A nanobody against the major vault protein of Digenea

The target was major vault protein from Digenea, possibly a single domain of the protein that forms the shell of the cellular particles called vaults.

Target sequence: MEGHHKERCAVIRIAQYQYVHVFNENTNVTRLVLGPRTYVCLKDEKISVSPTNMISVPPMHSCLVENPILKSPSGDPVFDANGQVKLRLGCTEYRFHQDPFPLYPGEKLKSSVEKLPVVNTNQALCLRALVDFVDGDGLQRIAGQRWLFEGPGESHIISVS

Starting nanobody (VHH): QVQLVESGGGLVQAGGSLRLSCAASGSTFSNLDIGWYRQAPGKQRDFLAVINIGGITDYADSVKGRFTISRDNAKNTAYLQMNSLKVEDTAVYYCAADRRDYQPYFYWGQGTQVTVSS

Predicted starting complex, target first:
Amino acid sequence: MEGHHKERCAVIRIAQYQYVHVFNENTNVTRLVLGPRTYVCLKDEKISVSPTNMISVPPMHSCLVENPILKSPSGDPVFDANGQVKLRLGCTEYRFHQDPFPLYPGEKLKSSVEKLPVVNTNQALCLRALVDFVDGDGLQRIAGQRWLFEGPGESHIISVS
Amino acid sequence: QVQLVESGGGLVQAGGSLRLSCAASGSTFSNLDIGWYRQAPGKQRDFLAVINIGGITDYADSVKGRFTISRDNAKNTAYLQMNSLKVEDTAVYYCAADRRDYQPYFYWGQGTQVTVSS
Repeated sequence: MEGHHKERCAVIRIAQYQYVHVFNENTNVTRLVLGPRTYVCLKDEKISVSPTNMISVPPMHSCLVENPILKSPSGDPVFDANGQVKLRLGCTEYRFHQDPFPLYPGEKLKSSVEKLPVVNTNQALCLRALVDFVDGDGLQRIAGQRWLFEGPGESHIISVS
Repeated sequence: QVQLVESGGGLVQAGGSLRLSCAASGSTFSNLDIGWYRQAPGKQRDFLAVINIGGITDYADSVKGRFTISRDNAKNTAYLQMNSLKVEDTAVYYCAADRRDYQPYFYWGQGTQVTVSS
């Protein structure tokens, strides 16, 4: 039966807010391809992640991403000489409410999308930074630093980058 | 980075033909997959045709057999030959490019108007 060409020279319809990962057998590079678009694979390409919905983090929620991409000072992804995106291996990063986003090759969603703690009037949370970061109020937080988040409002448990 | 400029749009009678061109600059053309899309007023942008760097093509069912995508790497240009045009083909036509050596960037041209009169 002659149906096998669909995997080798697959045409992929990628919807808005979807993404795929495409692996090149000759270069061993995996690329992120975002929708909306139609993508025609080369003969040496395979789909390593089929069309998948981007991660959506609603207000008052967060999720945790493992091996986040390395970003340049301008915020753009950094690639190695072969074109493979660089990762901060072994690191984790909290993601908060934002536009839907994809997972780059090698990034993993470590936690489900979870509700942030809500602090009532006259309550506080003791927070501790796991890494250096700038919090949602623009304050620099140093790894190991502790502070109180006083209500009312949502809190950032730990922000990693 | 990549700049795309469409040309060849205009007014044409139903049943007629038109050839659109997409000139690319700012990157090595042979590393670009090229696609054509169109958007009618009040509608979403629809896929029409794509040609990858290996010359493999695909078409939307609505234009298969009438439209042909091609590329000329020596001229840094892709083409959309549109035959047997219908009033329903009236739209702004956009060229798009995907750089295979950069992720996840997808570049759009400014668009060219095609109007098919009955």

Residues are numbered sequentially along each chain, without an antibody numbering scheme. The site on the target consisted of strands and adjoining loops. It offered exposed backbone at Val40 and Cys41, greasy side chains such as Leu32, Leu34 and Leu42, and charges including Arg13, Arg31, Arg37 and Glu45. Every structure and binding outcome described here came from a model, and none was measured.

In the starting complex, the nanobody's CDR2 loop lay along target Val40 to Leu42, with its Asp58 paired with target Arg13. CDR3 covered target Arg31, Arg37 and the nearby leucines, while framework residues met target Thr38. This design was the first lead. Each mutant was made from the current lead and compared with it.

The first mutant, Gly54→Gln in CDR2, was predicted to bind more tightly. Glycine had only grazed target Leu42, whereas glutamine rested against it and hydrogen-bonded to the backbone of target Lys43. Binder Ile56 also gained contact with Lys43. Glutamine's methylene groups and amide tip probably suited a spot where a greasy side chain adjoined free backbone. This mutant became the current lead.

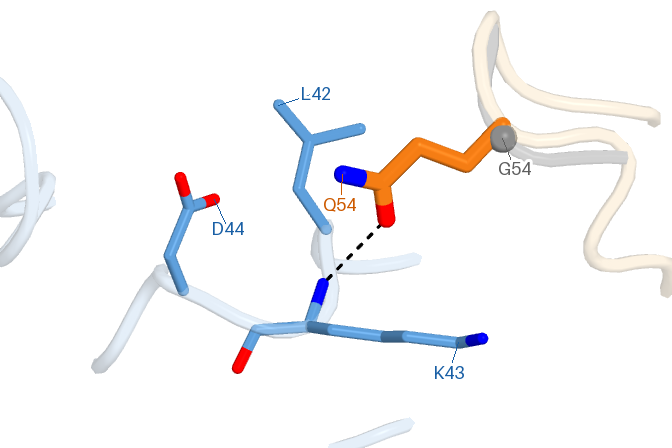
Gly54→Gln beside target Leu42, Lys43 and Asp44, with the old side chain gray, the new one orange and target residues blue. Here and below, any dashes link polar atoms that lie close in one sampled model; the discussion ignores those that don't recur across predictions.

Asn52→Gly/Asp98→Glu was a far poorer predicted binder, and the model could not place it reliably. In the lead, Asn52 of CDR2 hydrogen-bonded to the backbone of target Val40 and Cys41, and Asp98 of CDR3 formed salt bridges with target Arg31 and Arg37. Glycine removed the amide, while glutamate kept the charge on a longer arm. Either change could have been responsible.

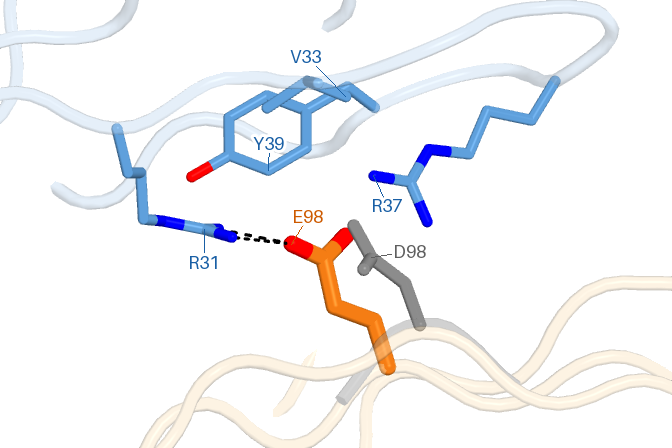
Asp98→Glu with target Arg31, Val33, Arg37 and Tyr39.

Asp33→Met/Phe106→Ile underperformed badly in silico. In CDR1, methionine settled against target Tyr39, which aspartate had only brushed. In CDR3, isoleucine still touched target Arg37, as phenylalanine had. However, binder Arg100 lost both its hydrogen bond and its packing with Tyr39. Methionine may have crowded it out, although the missing ring at 106 could also have mattered.

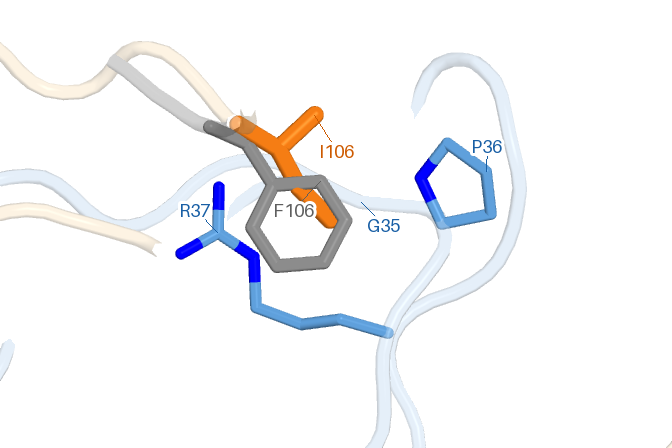
Phe106→Ile near target Gly35, Pro36 and Arg37.

For Arg100→Gly/Tyr102→His/Phe106→Asp, all in CDR3, the predicted effect was strongly negative, with no dependable complex. Despite sitting near the like charge of target Arg31, Arg100 had formed a salt bridge with Glu45, hydrogen-bonded to Tyr39 and the Val40 backbone, and leaned on Leu42. Losing that network was a plausible cause, but the rings lying against target Phe79 and Arg37 were replaced too.

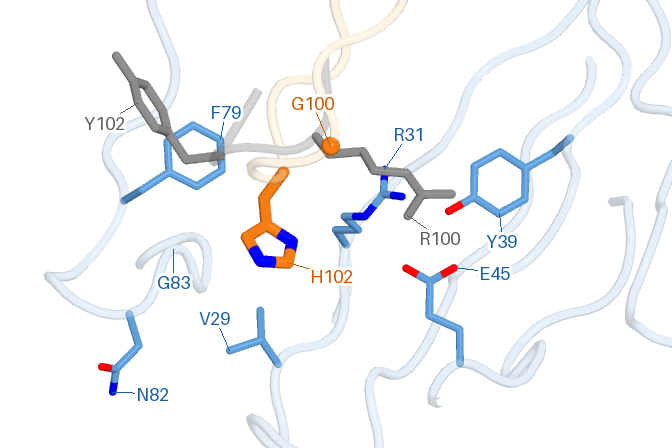
Tyr102→His and Arg100→Gly among target Arg31, Tyr39, Glu45 and Phe79.

Pro104→Gly in CDR3 left predicted binding essentially unchanged. Proline had rested on target Leu32, while glycine only skimmed Leu32 and Leu34, and binder Gln103 picked up contact with target Phe79. Proline's ring therefore seemed dispensable, or its loss was offset next door. The lead kept proline.

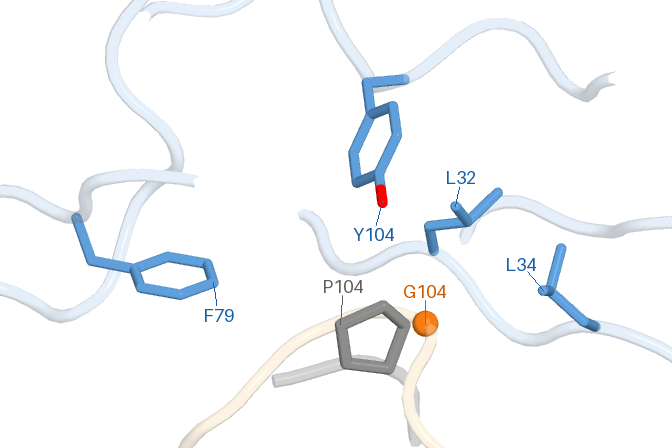
Pro104→Gly near target Leu32, Leu34, Phe79 and Tyr104.

Asn52→Tyr/Asp98→Glu/Pro104→Trp was predicted to bind much more weakly and yielded no trustworthy arrangement. It exchanged the amide that bonded to target backbone for a bulky ring, lengthened the acid facing the target arginines, and put the largest side chain beside target Leu32. Crowding was conceivable at all three places.

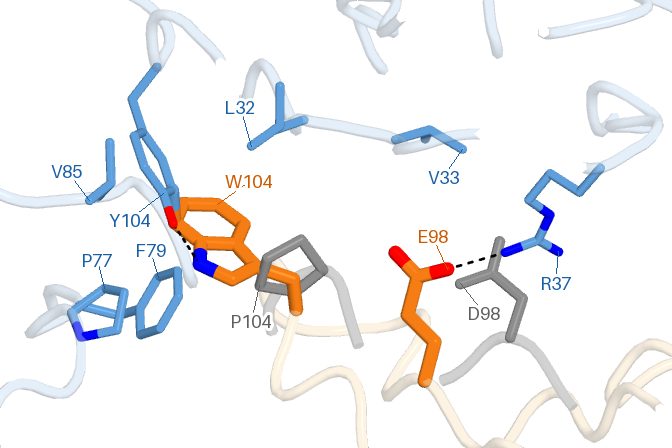
Pro104→Trp and Asp98→Glu with target Leu32, Val33, Arg37 and Phe79.

Asn52→Ile on its own was far inferior by the score. Isoleucine lay against target Val40 but could not reproduce asparagine's hydrogen bonds to the Val40 and Cys41 backbone. Binder Gln54 also lost its bond to target Lys43, Ile56 left Val40 and Phe47 left Arg13, against a new contact between binder Tyr37 and target Arg37. These scattered changes suggested that the small amide held CDR2 in register, a job that hydrophobic contact could not take over.

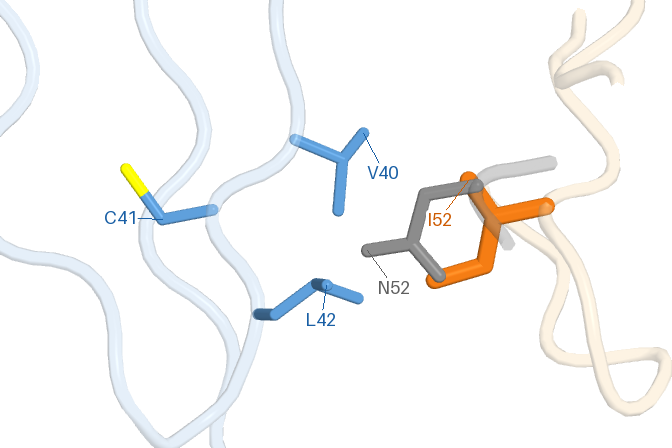
Asn52→Ile beside target Val40, Cys41 and Leu42.

Gln103→Gly/Tyr105→Leu/Phe106→Tyr in CDR3 outperformed the lead in silico. Position 103 remained at the fringe of target Arg31 and Phe79, and leucine at 105 gave up tyrosine's faint target contacts. Tyr106 lay against target Arg37, as phenylalanine had. Binder Asp98 gained packing with Arg37, while Phe47 lost it with target Arg13. The loop may have seated better around Arg37, but the contacts did not single out a cause. All three substitutions were carried forward.

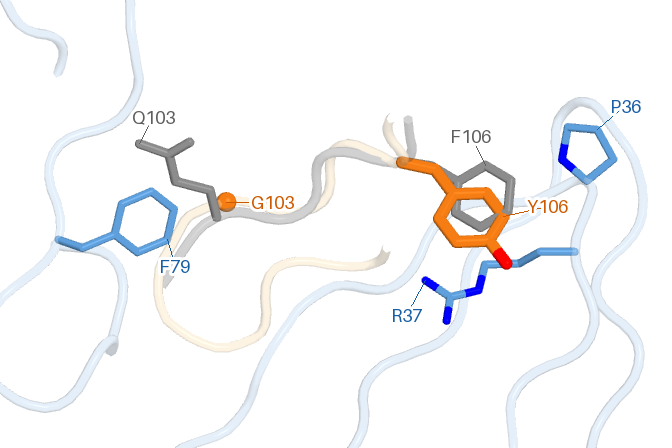
Phe106→Tyr and Gln103→Gly with target Pro36, Arg37 and Phe79.

Asp33→Gly/Gln54→His/Ile56→Val had a large negative predicted effect, and its position on the target was uncertain. Asp33 had made only glancing contacts, but Gln54 and Ile56 together had covered target Val40, Leu42 and Lys43. A rigid imidazole might have missed glutamine's backbone bond, valine had less reach, and glycine might have loosened CDR1. These possibilities could not be separated.

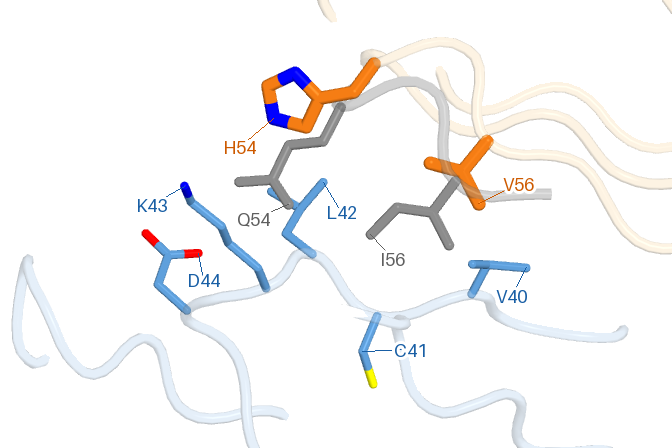
Ile56→Val and Gln54→His along target Val40, Leu42 and Lys43.

Asn52→Tyr/Arg100→Gly/Gly103→His was a much poorer predicted binder, for which the model settled on no convincing complex. It removed both Asn52's bonds to target backbone and Arg100's links to target Tyr39 and Glu45, while adding bulk at a peripheral position. Since Asn52 was already suspect, this said little about Arg100 itself.

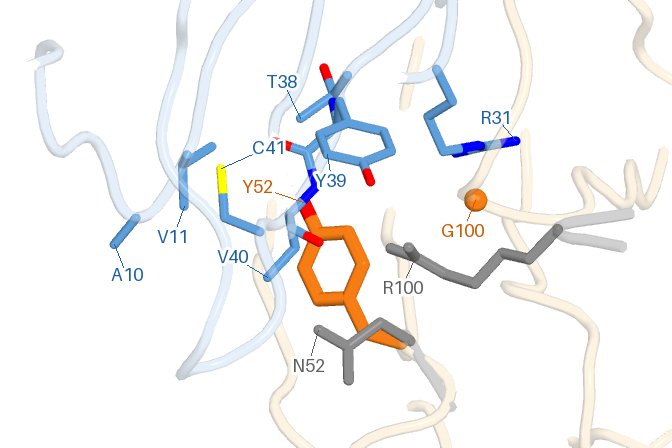
Arg100→Gly and Asn52→Tyr, laid onto the earlier design's pose, with target Arg31, Tyr39, Val40 and Cys41.

Asp98→Asn was predicted to bind more weakly. Asparagine has nearly the same shape as aspartate but no charge, which made this a clean comparison. The salt bridges to target Arg31 and Arg37 disappeared, leaving only light contact with those residues and Tyr39. The paired arginines apparently favored a negative charge here.

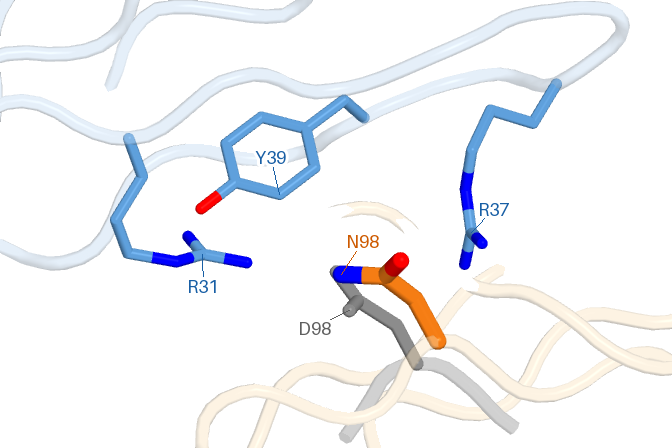
Asp98→Asn with target Arg31, Arg37 and Tyr39.

Pro104→Phe underperformed in silico. Proline had nestled against the target's Leu32, Leu34 and Tyr104, whereas phenylalanine lay against Arg31 and Val33 instead. Given that glycine had been tolerated, the likeliest reading was that this hydrophobic patch accommodated small residues and had little room for an aromatic ring.

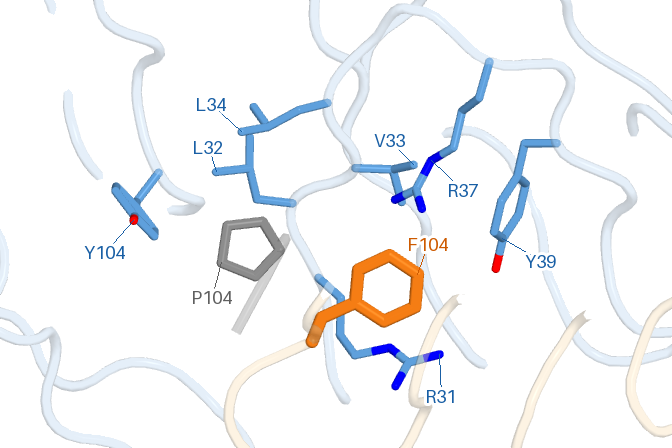
Pro104→Phe among target Arg31, Leu32, Val33, Leu34 and Tyr104.

Ile53→Tyr/Pro104→Leu was predicted to bind far more weakly, with no reliable docked structure. Ile53 in CDR2 had lain against target Leu42, and Pro104 against the Leu32 and Leu34 patch. Both replacements were larger and may have overfilled their places, but neither was tested alone.

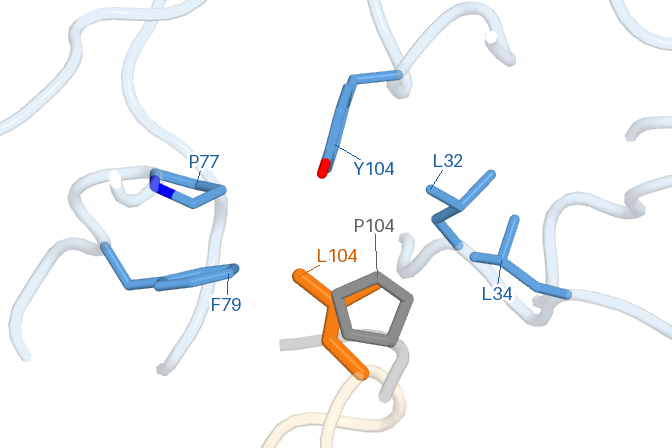
Pro104→Leu near target Leu32, Leu34 and Tyr104.

The predicted effect of Val50→Leu/Asn52→Ser/Tyr59→Arg in CDR2 was sharply negative, and the binding mode was left unresolved. Val50 had touched target Val40, and Tyr59 had been at the edge of target Arg13. Serine was perhaps too short to make Asn52's backbone bonds, leucine added bulk, and arginine brought a positive charge near another. Any of these could have contributed.

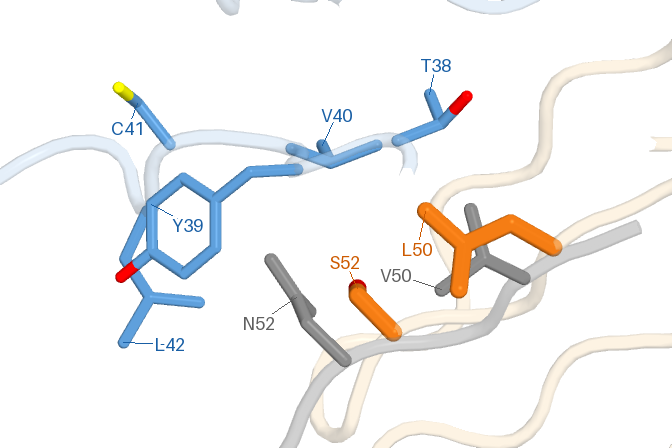
Val50→Leu and Asn52→Ser along target Thr38 to Leu42.

Asp101→Tyr/Tyr102→Lys in CDR3 was a better predicted binder. Asp101 had made no persistent target contact, and tyrosine only just reached target Gly83. Lysine touched target Phe79 less than Tyr102 had, and binder Arg100 lost its packing with target Tyr39. These contacts did not explain the gain. A more positive loop may have suited the nearby target Asp76 and Asp80, though no salt bridge appeared. This pair joined the current lead.

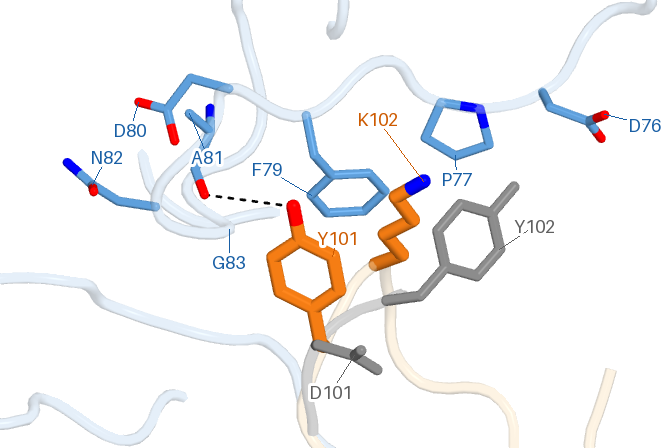
Tyr102→Lys and Asp101→Tyr near target Asp76, Phe79, Asp80 and Gly83.

Gln54→Met proved far inferior by the score, and the model no longer found a credible complex. Methionine is about as long as glutamine but lacks the amide that bonded to the backbone of target Lys43. The original glycine had also lacked that bond and still docked, so its loss was probably only part of the reason. A long nonpolar side chain may have been actively unfavorable against polar backbone.

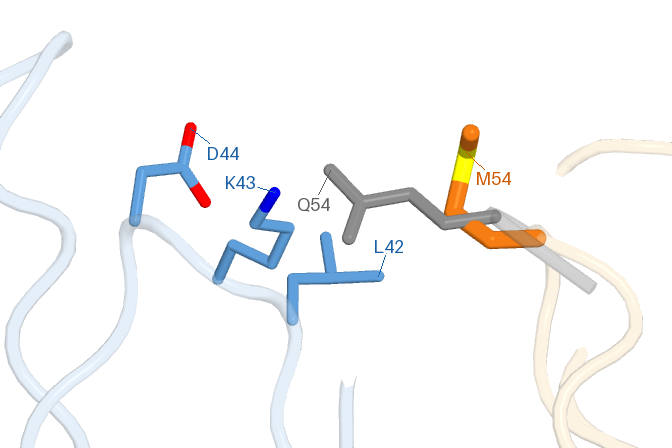
Gln54→Met beside target Leu42, Lys43 and Asp44.

Tyr101→Leu made no appreciable difference to predicted binding. Leucine brushed target Asn82 and Gly83, much as tyrosine had brushed Gly83. This peripheral position evidently did not need an aromatic ring, and the lead retained tyrosine.

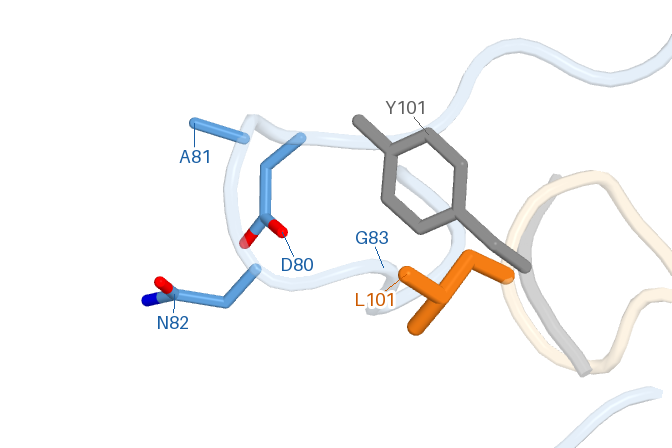
Tyr101→Leu near target Asp80, Ala81, Asn82 and Gly83.

Tyr106→Gln was a poorer predicted binder. Glutamine still lay against target Arg37, but binder Asp98 lost its salt bridge to target Arg31, even as binder Arg100 regained contacts with target Tyr39 and the Val40 backbone. An aromatic face can stack against arginine, and here it may also have steadied Asp98 between its partners.

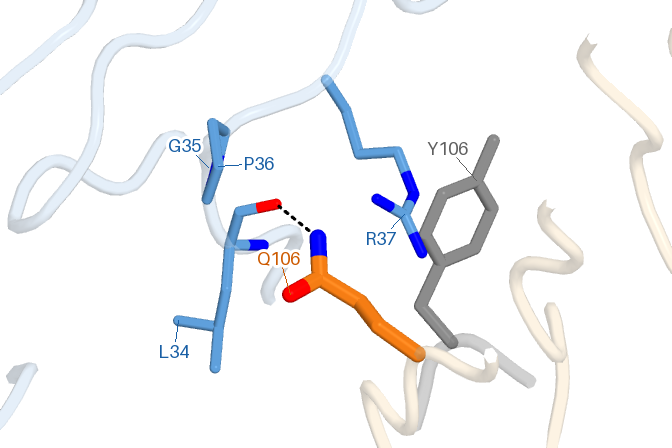
Tyr106→Gln with target Leu34, Gly35, Pro36 and Arg37.

The best design overall was the lead established by Asp101→Tyr/Tyr102→Lys, which carried Gly54→Gln/Asp101→Tyr/Tyr102→Lys/Gln103→Gly/Tyr105→Leu/Phe106→Tyr relative to the start. It was predicted to bind far more tightly than the starting nanobody, and its interface was modelled with confidence.

Final sequence: QVQLVESGGGLVQAGGSLRLSCAASGSTFSNLDIGWYRQAPGKQRDFLAVINIQGITDYADSVKGRFTISRDNAKNTAYLQMNSLKVEDTAVYYCAADRRYKGPLYYWGQGTQVTVSS

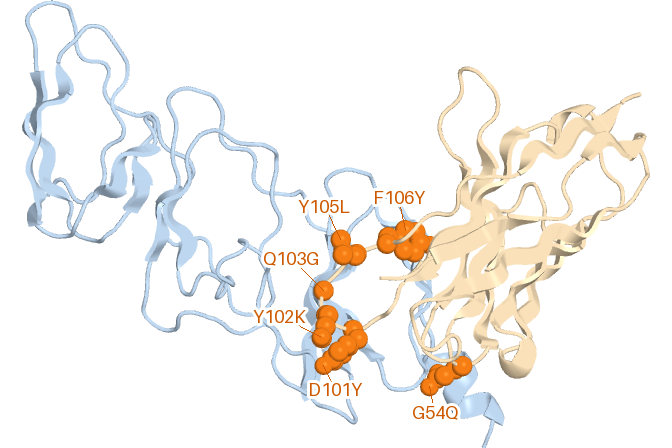
The whole final complex, with the target pale blue, the binder pale orange and side chains that differ from the start as orange spheres.

In CDR2, the predictions favored amides at binder positions 52 and 54, with asparagine bonding to the backbone of target Val40 and Cys41 and glutamine to that of Lys43. Around them, binder Val50, Ile53 and Ile56 supplied hydrophobic contact with target Val40 and Leu42, while Asp58 and Phe47 met target Arg13, although none of these was tested alone.

In CDR3, they favored aspartate at 98 for target Arg31 and Arg37, an aromatic ring at 106 against Arg37, and a small residue at 104 by target Leu32 and Leu34. Arg100, which reached target Tyr39 and Glu45, seemed worth keeping, though it was only replaced in combinations. Binder positions 101 to 103 and 105 touched the target lightly at most and left room for variation. The changes to avoid, by these predictions, were hydrophobic replacements for either CDR2 amide, loss of the charge at 98, a bulky ring at 104 and loss of the ring at 106.